User: The target is the flagellar secretion chaperone FliS from Alphaproteobacteria: MNAHVHQRAAAAYGQAAQTIPPLRQIVMLYDGAILRLQEAKRAIAENRIEDRHRAVSKAAAIIDALHGCLDFERGGEVATHLDRFYTYVSFRMRLIDVRNDPSICDELIARLGEMRGSWAAIENSEPAATG

The starting minibinder is: MTEEEIAKFFKSEEFKEYSKEGLKALKIFDEIIESGKEDEEENKKKLKKAQIPIVLFAYFSMLSFLLETSEITNKYVIND

This is the structural model for those sequences.
């Protein structure tokens, strides 16, 4: 038993996402966070507080994961730029629950949508390293 | 990409060019924000345009960490 066994064990564990290029995964995560904020807005409109909290928590988890991918050594001030963006988004997300405020959902959907557009633009230009 | 290929890429002229263009674009971005005129339509277009080289450099700078996103992608997008 050799390298094939180790590869198959790793593949069985996280296999669906492992077949998707990392840049596409970033775009999918942004779309996932936006979807959860849309769900939170609907939950607010329908006075479904538990559903609002669940949706906000899922969006926050996605943003925390993206935030954790930043490499400050390699990315320097650009990593700091994105760190400020994710920190702001996370702070505002918390206020959705605190204030039960759908306008914060609208704000974050718009801001995440703009950033998503930038990631999608580089995805469509096919970076030299396809992965 | 293997860890060895990623490490070699970080030393390459290609990565240095991404770094150069990303940092240049960030300076433009920050100058517009510091001006307080980011709501003007011309400046909105400039900010949007500047963000592309910023995220391109960010993407390549974080290649070593991107595998950590797969579990979240599985949980919240693929398997949710």
């Amino acid at each position: 038993m050799n390298a094939h066994v180790h590869q198959r064990a790793a593949a069985a564990y996280g296999q669906a996402a492992q077949t998707i290029p990392p840049l596409r995964q970033i775009v999918m995560l942004y779309d996932g966070a936006i979807l959860r904020l849309q769900e939170a807005k609907r939950a607010i409109a329908e006075n479904r507080i538990e559903d609002r909290h669940r949706a906000v928590s899922k969006a926050a988890a996605i943003i925390d994961a993206l935030h954790g991918c930043l490499d400050f050594e390699r990315g320097g001030e650009v990593a700091t730029h994105l760190d400020r963006f994710y920190t702001y988004v996370s702070f505002r997300m918390r206020l959705i629950d605190v204030r039960n405020d759908p306008s914060i959902c609208d704000e974050l959907i718009a801001r995440l949508g703009e950033m998503r557009g930038s990631w999608a633009a580089i995805e469509n230009s096919e970076p030299a390293a396809t992965g | 990409m293997t860890e060895e290929e990623i490490a070699k890429f970080f030393k390459s002229e290609e990565f240095k060019e991404y770094s150069k263009e990303g940092l240049k674009a960030l300076k433009i971005f920050d100058e517009i924000i510091e001006s307080g005129k980011e709501d003007e339509e011309e400046n909105k277009k400039k900010l949007k345009k500047a963000q592309i080289p910023i995220v391109l450099f960010a993407y390549f700078s974080m290649l070593s960490f991107l595998l950590e996103t797969s579990e979240i992608t599985n949980k919240y997008v693929i398997n949710d």

Expert: All structures and binding effects here are computed predictions, with no experimental measurement behind them.

User: What does F15->Y/L23->R/V55->D do to the binder?

Expert: The predicted effect is strongly negative. Binder V55, on helix 3, rests against target S118, W119 and I122, while F15 and L23 on helix 2 only graze the target. The variant cannot be placed reliably. A likely cause is the cost of burying aspartate's charge in a mostly nonpolar patch, though no swap is isolated.

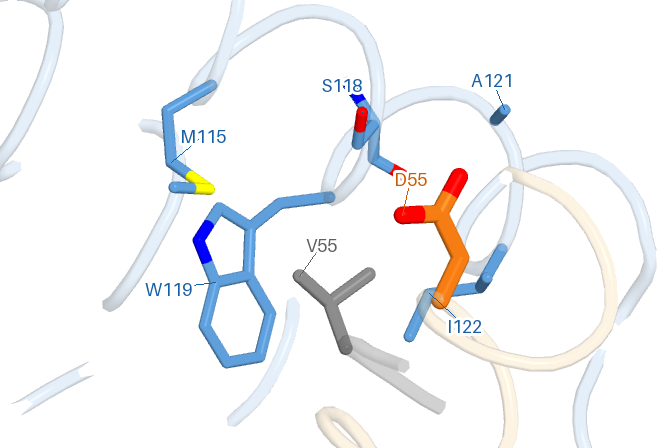
V55->D is overlaid on the baseline pose, with the old side chain gray, the new one orange, and target M115, S118, W119, A121 and I122 blue. Each close-up shows one of several predicted models, with close polar atoms joined by dashes; the text goes by what most predictions agree on, which may be fewer bonds.

User: How about Y18->N/L66->R/I78->T?

Expert: This is expected to hurt badly, leaving no dependable binding geometry. On binder helix 3, L66 meets target P22 and I78 meets target A16 and A17; binder Y18 hardly reaches the target. Arginine and threonine probably suit those small nonpolar partners less well.

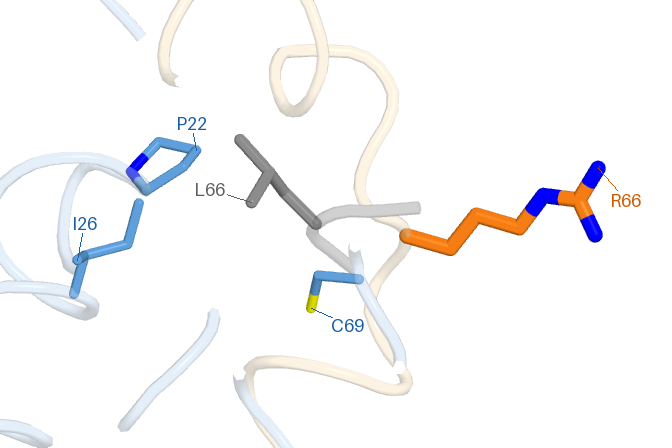
L66->R is overlaid on the baseline pose beside target P22, I26 and C69.

User: And E14->V/Q51->M?

Expert: The modelled interaction gets much weaker, and the binder's placement becomes uncertain. Binder E14 is peripheral, but Q51 on helix 3 hydrogen-bonds to target H81 and lies against M115 and S118. Methionine cannot reproduce that bond, which may contribute.

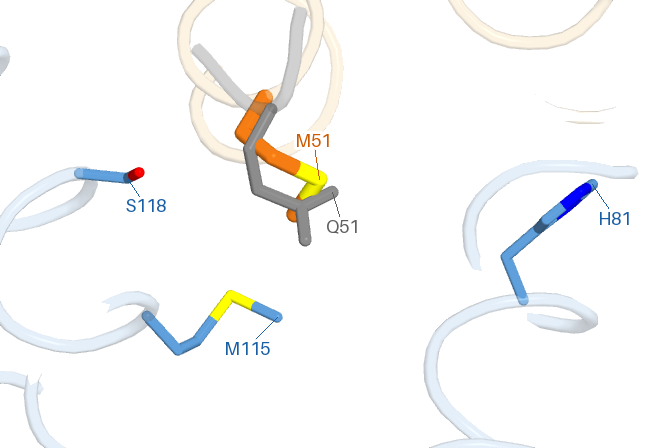
Q51->M is shown with target H81, M115 and S118.

User: What happens with I54->N/Y76->W?

Expert: The predicted effect is heavily negative, with no convincing complex. Binder I54 covers target V78, and binder Y76 lies along target K58, A61 and I62. Asparagine gives up hydrophobic surface and tryptophan needs more room, so either could be responsible.

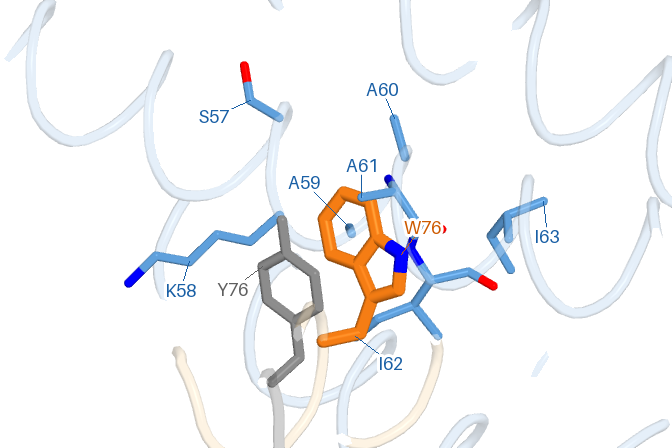
Y76->W is superimposed on the baseline pose near target K58, A61 and I62.

User: What about L56->F/V77->M?

Expert: The pair is expected to hurt considerably. Binder L56 contacts target I122, and binder V77, late in helix 3, contacts target M28 and L29. Both swaps stay hydrophobic, yet the variant has no clear docking position. Added bulk is one possible reason.

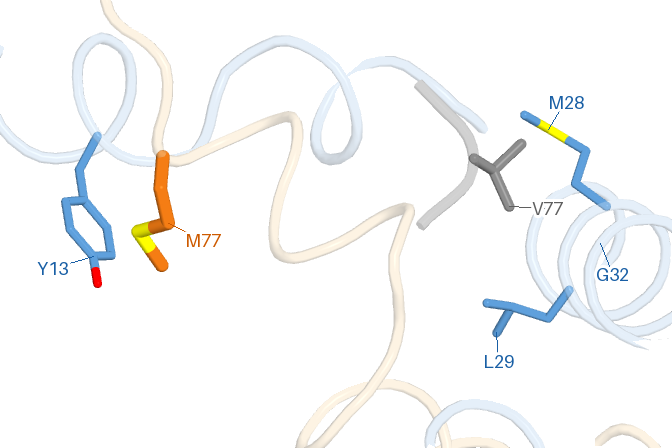
V77->M is overlaid on the baseline pose among target Y13, M28, L29 and G32.

User: How does A7->E/F29->Y fare?

Expert: The modelled interaction gets stronger, and this variant becomes the baseline. On binder helix 2, Y29 leans on target H81 just as phenylalanine did. Position 7, on helix 1, has no consistent partner before or after, and binder F60 loses its contact with target P127. These contacts do not explain the gain.

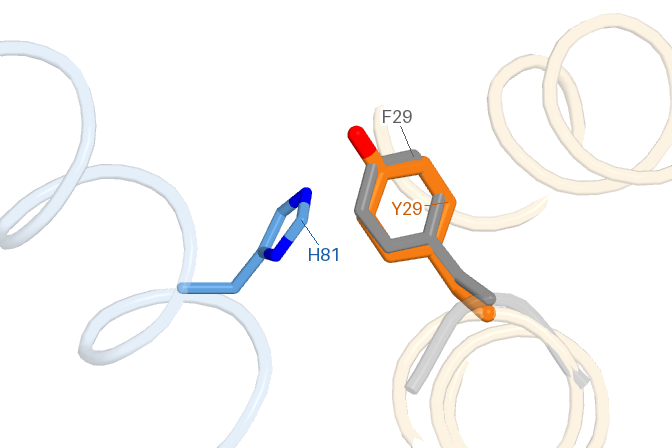
F29->Y is shown beside target H81.

User: From there, what does A58->K/N74->D do?

Expert: Its predicted effect is sharply negative, with no trustworthy placement. Binder A58 sits just within reach of target V78, L82 and W119, a hydrophobic spot that probably cannot house lysine. Binder N74 hydrogen-bonds to the backbone of target Y13 and A17, and aspartate lacks its ability to donate such bonds.

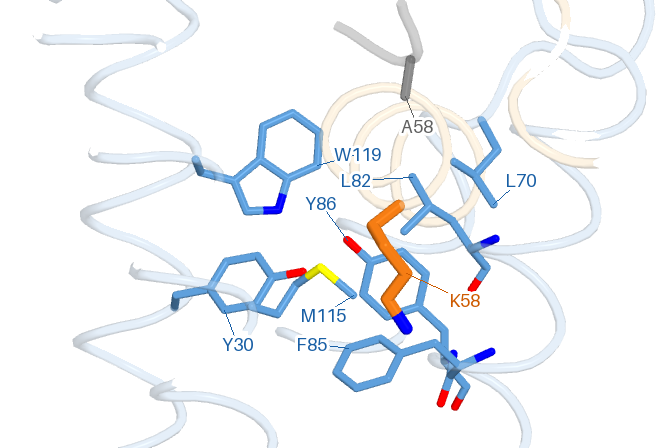
A58->K is overlaid on the baseline pose near target L70, L82, F85 and W119.

User: And Y59->L/I78->D?

Expert: These swaps are expected to hurt greatly, and no reliable complex emerges. Binder Y59, on helix 3, spans target P22, L23 and I26, while binder I78 touches target A17. Leucine may cover less of the first patch, and aspartate would put a charge against the second.

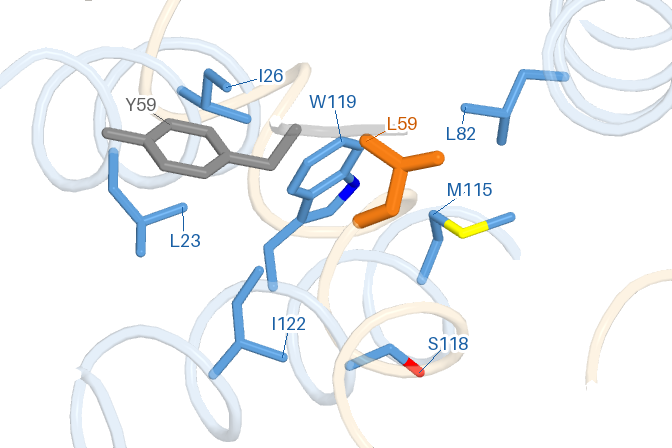
Y59->L is superimposed on the baseline pose with target L23, I26, W119 and I122.

User: What comes of L26->W/Q51->H?

Expert: The modelled interaction becomes far weaker, with the binding geometry unresolved. Binder L26, on helix 2, nestles against target E77, V78 and H81, where tryptophan may be too large. Histidine at binder position 51 could also disturb the hydrogen bond to that same H81.

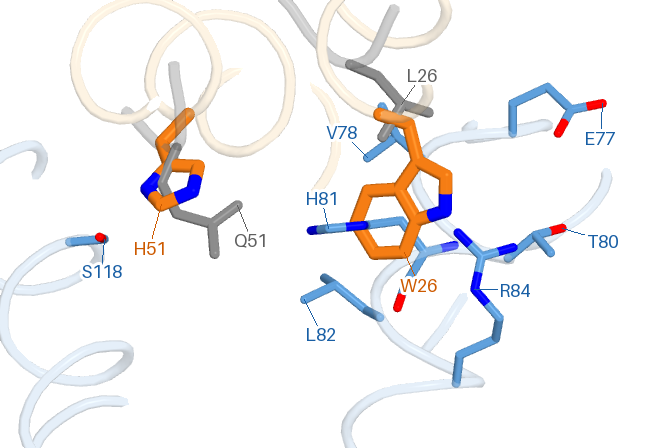
L26->W/Q51->H is overlaid on the baseline pose near target E77, V78, H81 and S118.

User: How about Y29->N/A58->F/Y76->Q?

Expert: A large negative effect is predicted, and the binder finds no definite position. It gives up two aromatic rings, Y29 against target H81 and Y76 against target A61 and I62, and adds one at position 58, where space may be tight. Lost packing and crowding are both plausible.

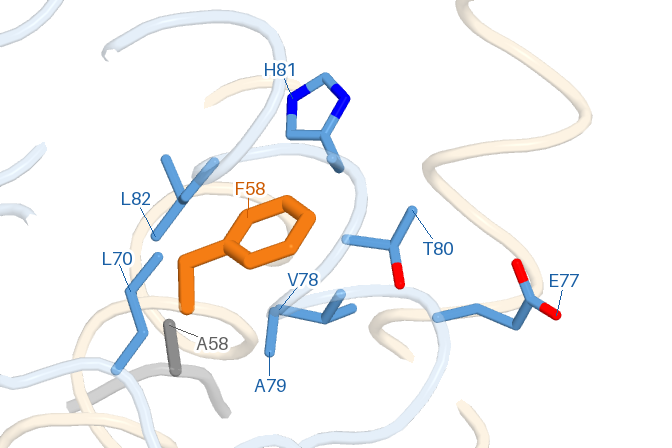
A58->F is overlaid on the baseline pose beside target L70, V78, H81 and L82.

User: What does Q51->L/V55->L/M62->L give?

Expert: It is expected to hurt severely, leaving the docking uncertain. Leucine cannot make binder Q51's hydrogen bond to target H81. Binder V55 and M62 both press on target W119, with M62 also reaching target C69 and L70, so side-chain shape may matter here as well as hydrophobicity.

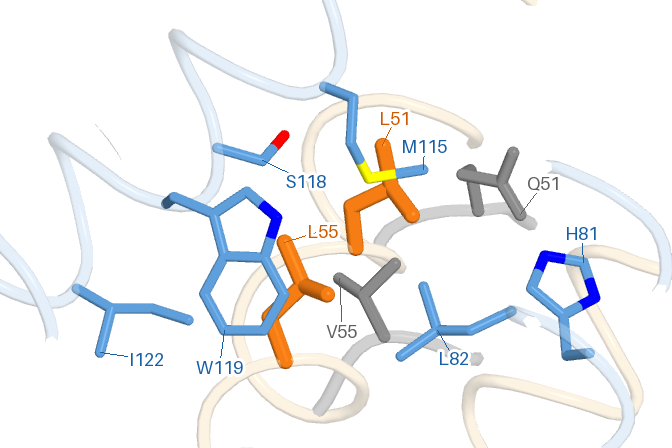
Q51->L/V55->L is shown with target H81, M115, S118, W119 and I122.

User: And Q51->R/D80->N?

Expert: The predicted effect is about neutral, so the baseline stays. Binder R51 keeps contact with target M115 and hydrogen-bonds to S118 instead of H81. At the binder's tail, N80 trades salt bridges with target R36 and K58 for a hydrogen bond to R36. The bond to H81 thus seems replaceable, perhaps provided another polar contact forms.

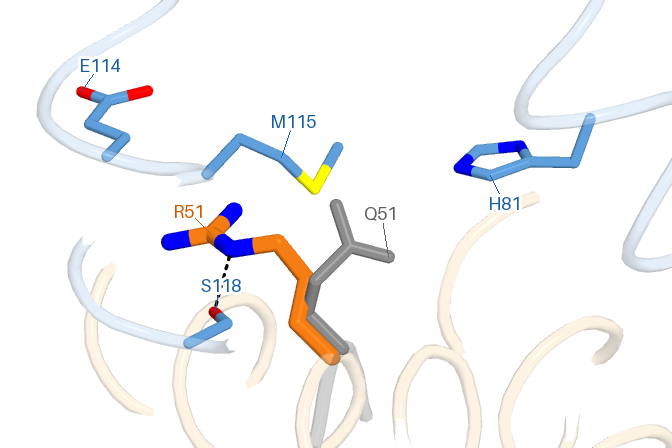
Q51->R is shown among target H81, E114, M115 and S118.

User: What about F65->L/V77->I?

Expert: The modelled interaction is essentially unchanged, and neither swap is kept. Binder L65 still meets target C69 and D71 but no longer L70, while binder I77 preserves the contacts with target M28 and L29. Position 65 apparently does not need an aromatic ring.

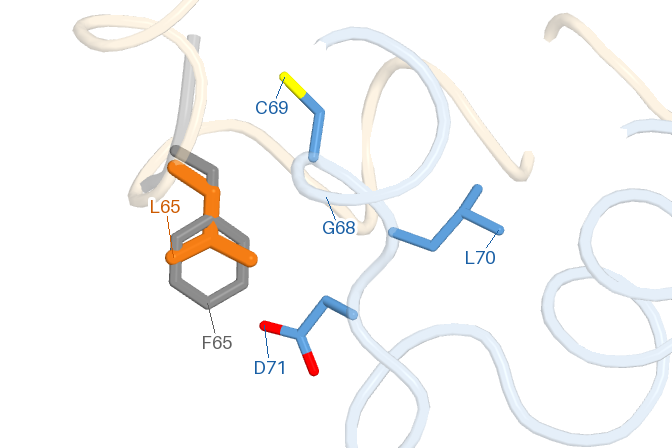
F65->L is shown beside target G68, C69, L70 and D71.

User: How does F10->E/V77->E compare?

Expert: It is expected neither to help nor to hurt appreciably, and the baseline holds. On binder helix 1, E10 keeps phenylalanine's contact with target R74 and adds a salt bridge to it. Binder E77 loses valine's hold on target M28 and L29. The binder also shifts, with its T73 picking up target M28 and its I54 moving from target V78 to H81. Gains and losses may cancel.

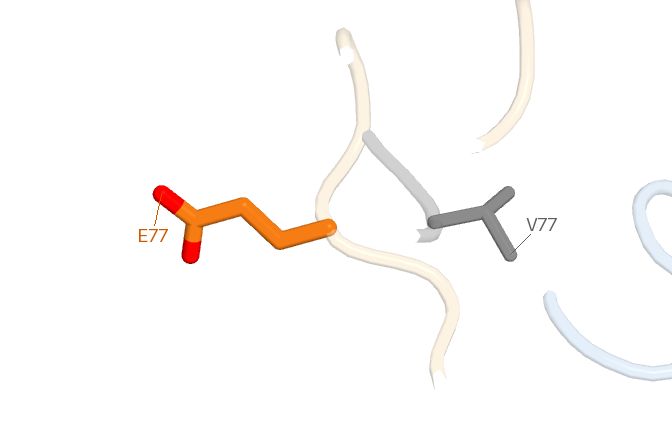
V77->E is shown with the old binder overlaid on the new pose and no target residue near enough to draw.

User: What happens with Q51->F/L66->F/I72->L?

Expert: The modelled interaction weakens drastically, and no credible arrangement remains. Phenylalanine removes binder Q51's hydrogen-bonding group and enlarges L66, which faces target P22. Leucine reshapes binder I72, which faces target A65. Their individual effects cannot be separated.

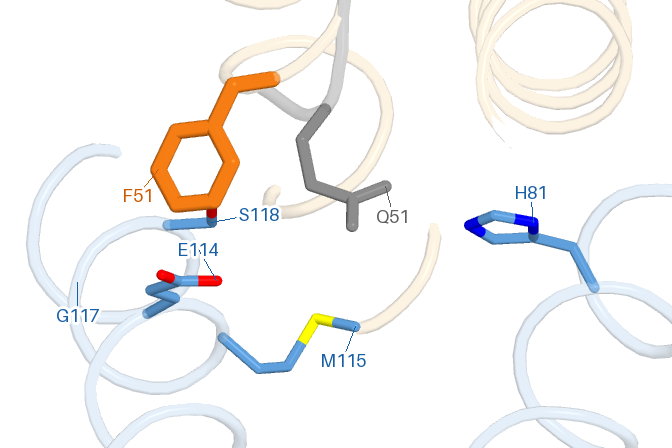
Q51->F is overlaid on the baseline pose near target H81, M115 and S118.

User: And F60->K/F65->S?

Expert: The predicted effect is positive, making this the new baseline. Binder F60 had no stable partner, whereas K60 forms a salt bridge with target E126. Binder S65 gives up the ring's contacts with target L70 and D71, but stays against C69 and hydrogen-bonds to its backbone. Elsewhere, binder I54 gains target H81 and binder Y59 loses target P22. Either new polar contact could account for the benefit.

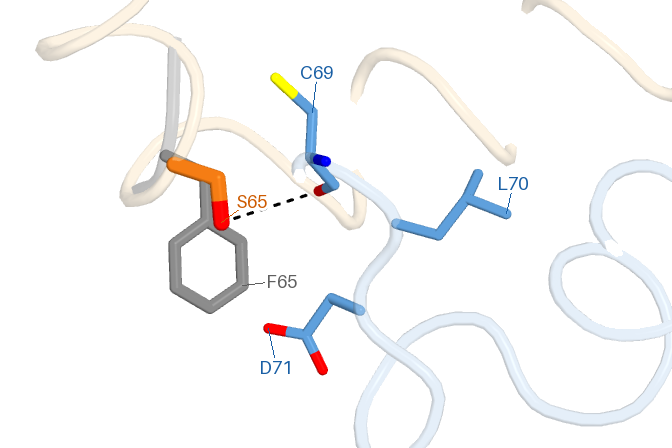
F65->S is shown with target C69, L70 and D71.

User: What does F10->Y/T69->I/I78->L do?

Expert: This variant is expected to help, and it becomes the baseline. Binder T69 only brushed target Q25 and C69, but I69 fits against target Q25, I26 and L29. Binder Y10 and L78 retain the earlier contacts with target R74 and A17, respectively, while hydrogen bonds from binder S70 and N74 rearrange. Fuller hydrophobic packing at 69 is a plausible explanation, but the swaps come together.

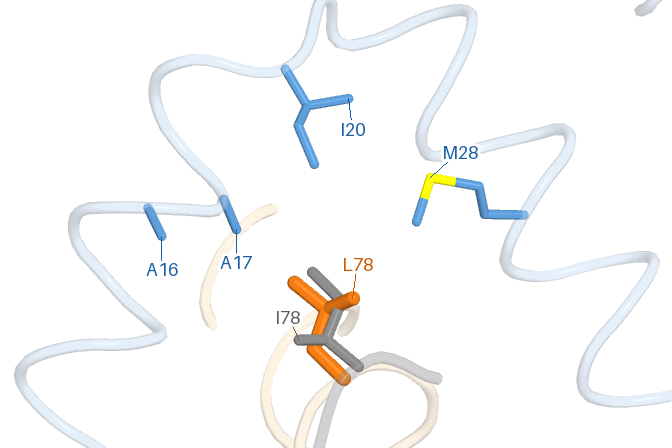
I78->L is shown near target A16, A17, I20 and M28.

User: How about L23->M/I54->K?

Expert: The modelled interaction gets much weaker, so the baseline stands. Binder position 23 stays marginal, near target E77. Binder K54 loses isoleucine's packing against target V78 and H81, while binder L26 loses V78 and Q51 loses its bond to H81. This suggests that a charge at 54 unsettles the surrounding patch.

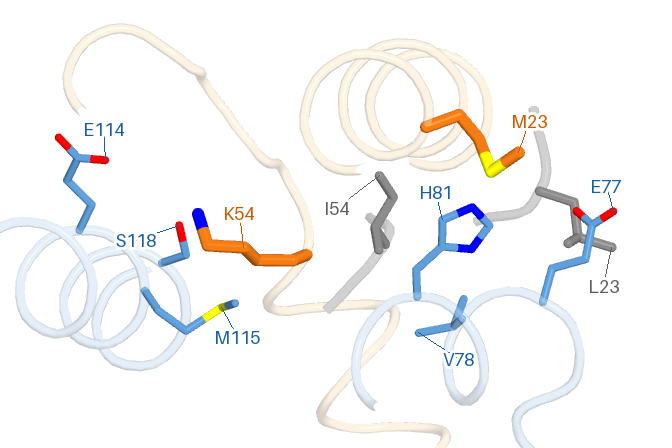
L23->M/I54->K is shown with target E77, V78, H81 and M115.

User: Which design is best overall, and what does this target want?

Expert: The best carries A7->E/F10->Y/F29->Y/F60->K/F65->S/T69->I/I78->L: MTEEEIEKFYKSEEFKEYSKEGLKALKIYDEIIESGKEDEEENKKKLKKAQIPIVLFAYKSMLSSLLEISEITNKYVLND

Its modelled interaction is far stronger than the starting design's, and its interface is predicted with confidence. In this complex, binder E7 also forms a salt bridge with target R74.

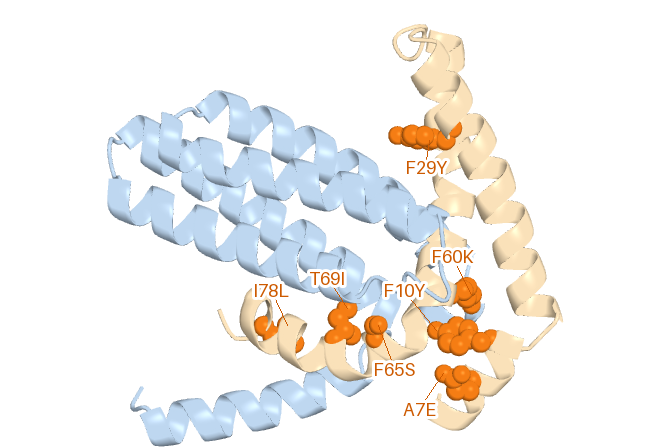
The whole final complex shows the target in pale blue and the binder in pale orange, with side chains that differ from the start as orange spheres.

The predictions favor a long hydrophobic face on binder helix 3. I54, supported by L26 and Y29 from helix 2, covers the patch formed by target V78 and H81. Binder V55, Y59 and M62 surround target W119, with a small A58 nearby. Further along, aliphatic L66, I69 and L78 meet target P22, I26, L29 and A17, and binder Y76 lies against target A61 and I62.

They also favor polar side chains with specific partners: a hydrogen-bonding residue at binder 51 for target H81 or S118, lysine at 60 for target E126, serine at 65 for the backbone of target C69, and asparagine at 74 for the backbone around target Y13. Binder positions 10, 77 and 80 appear more tolerant.

The predictions argue against polar or charged residues at binder 54, 55, 66 and 78, bulk at 26 and 58, and nonpolar residues at 51. Each of these warnings is inferred from combined swaps, so none is established for a single position.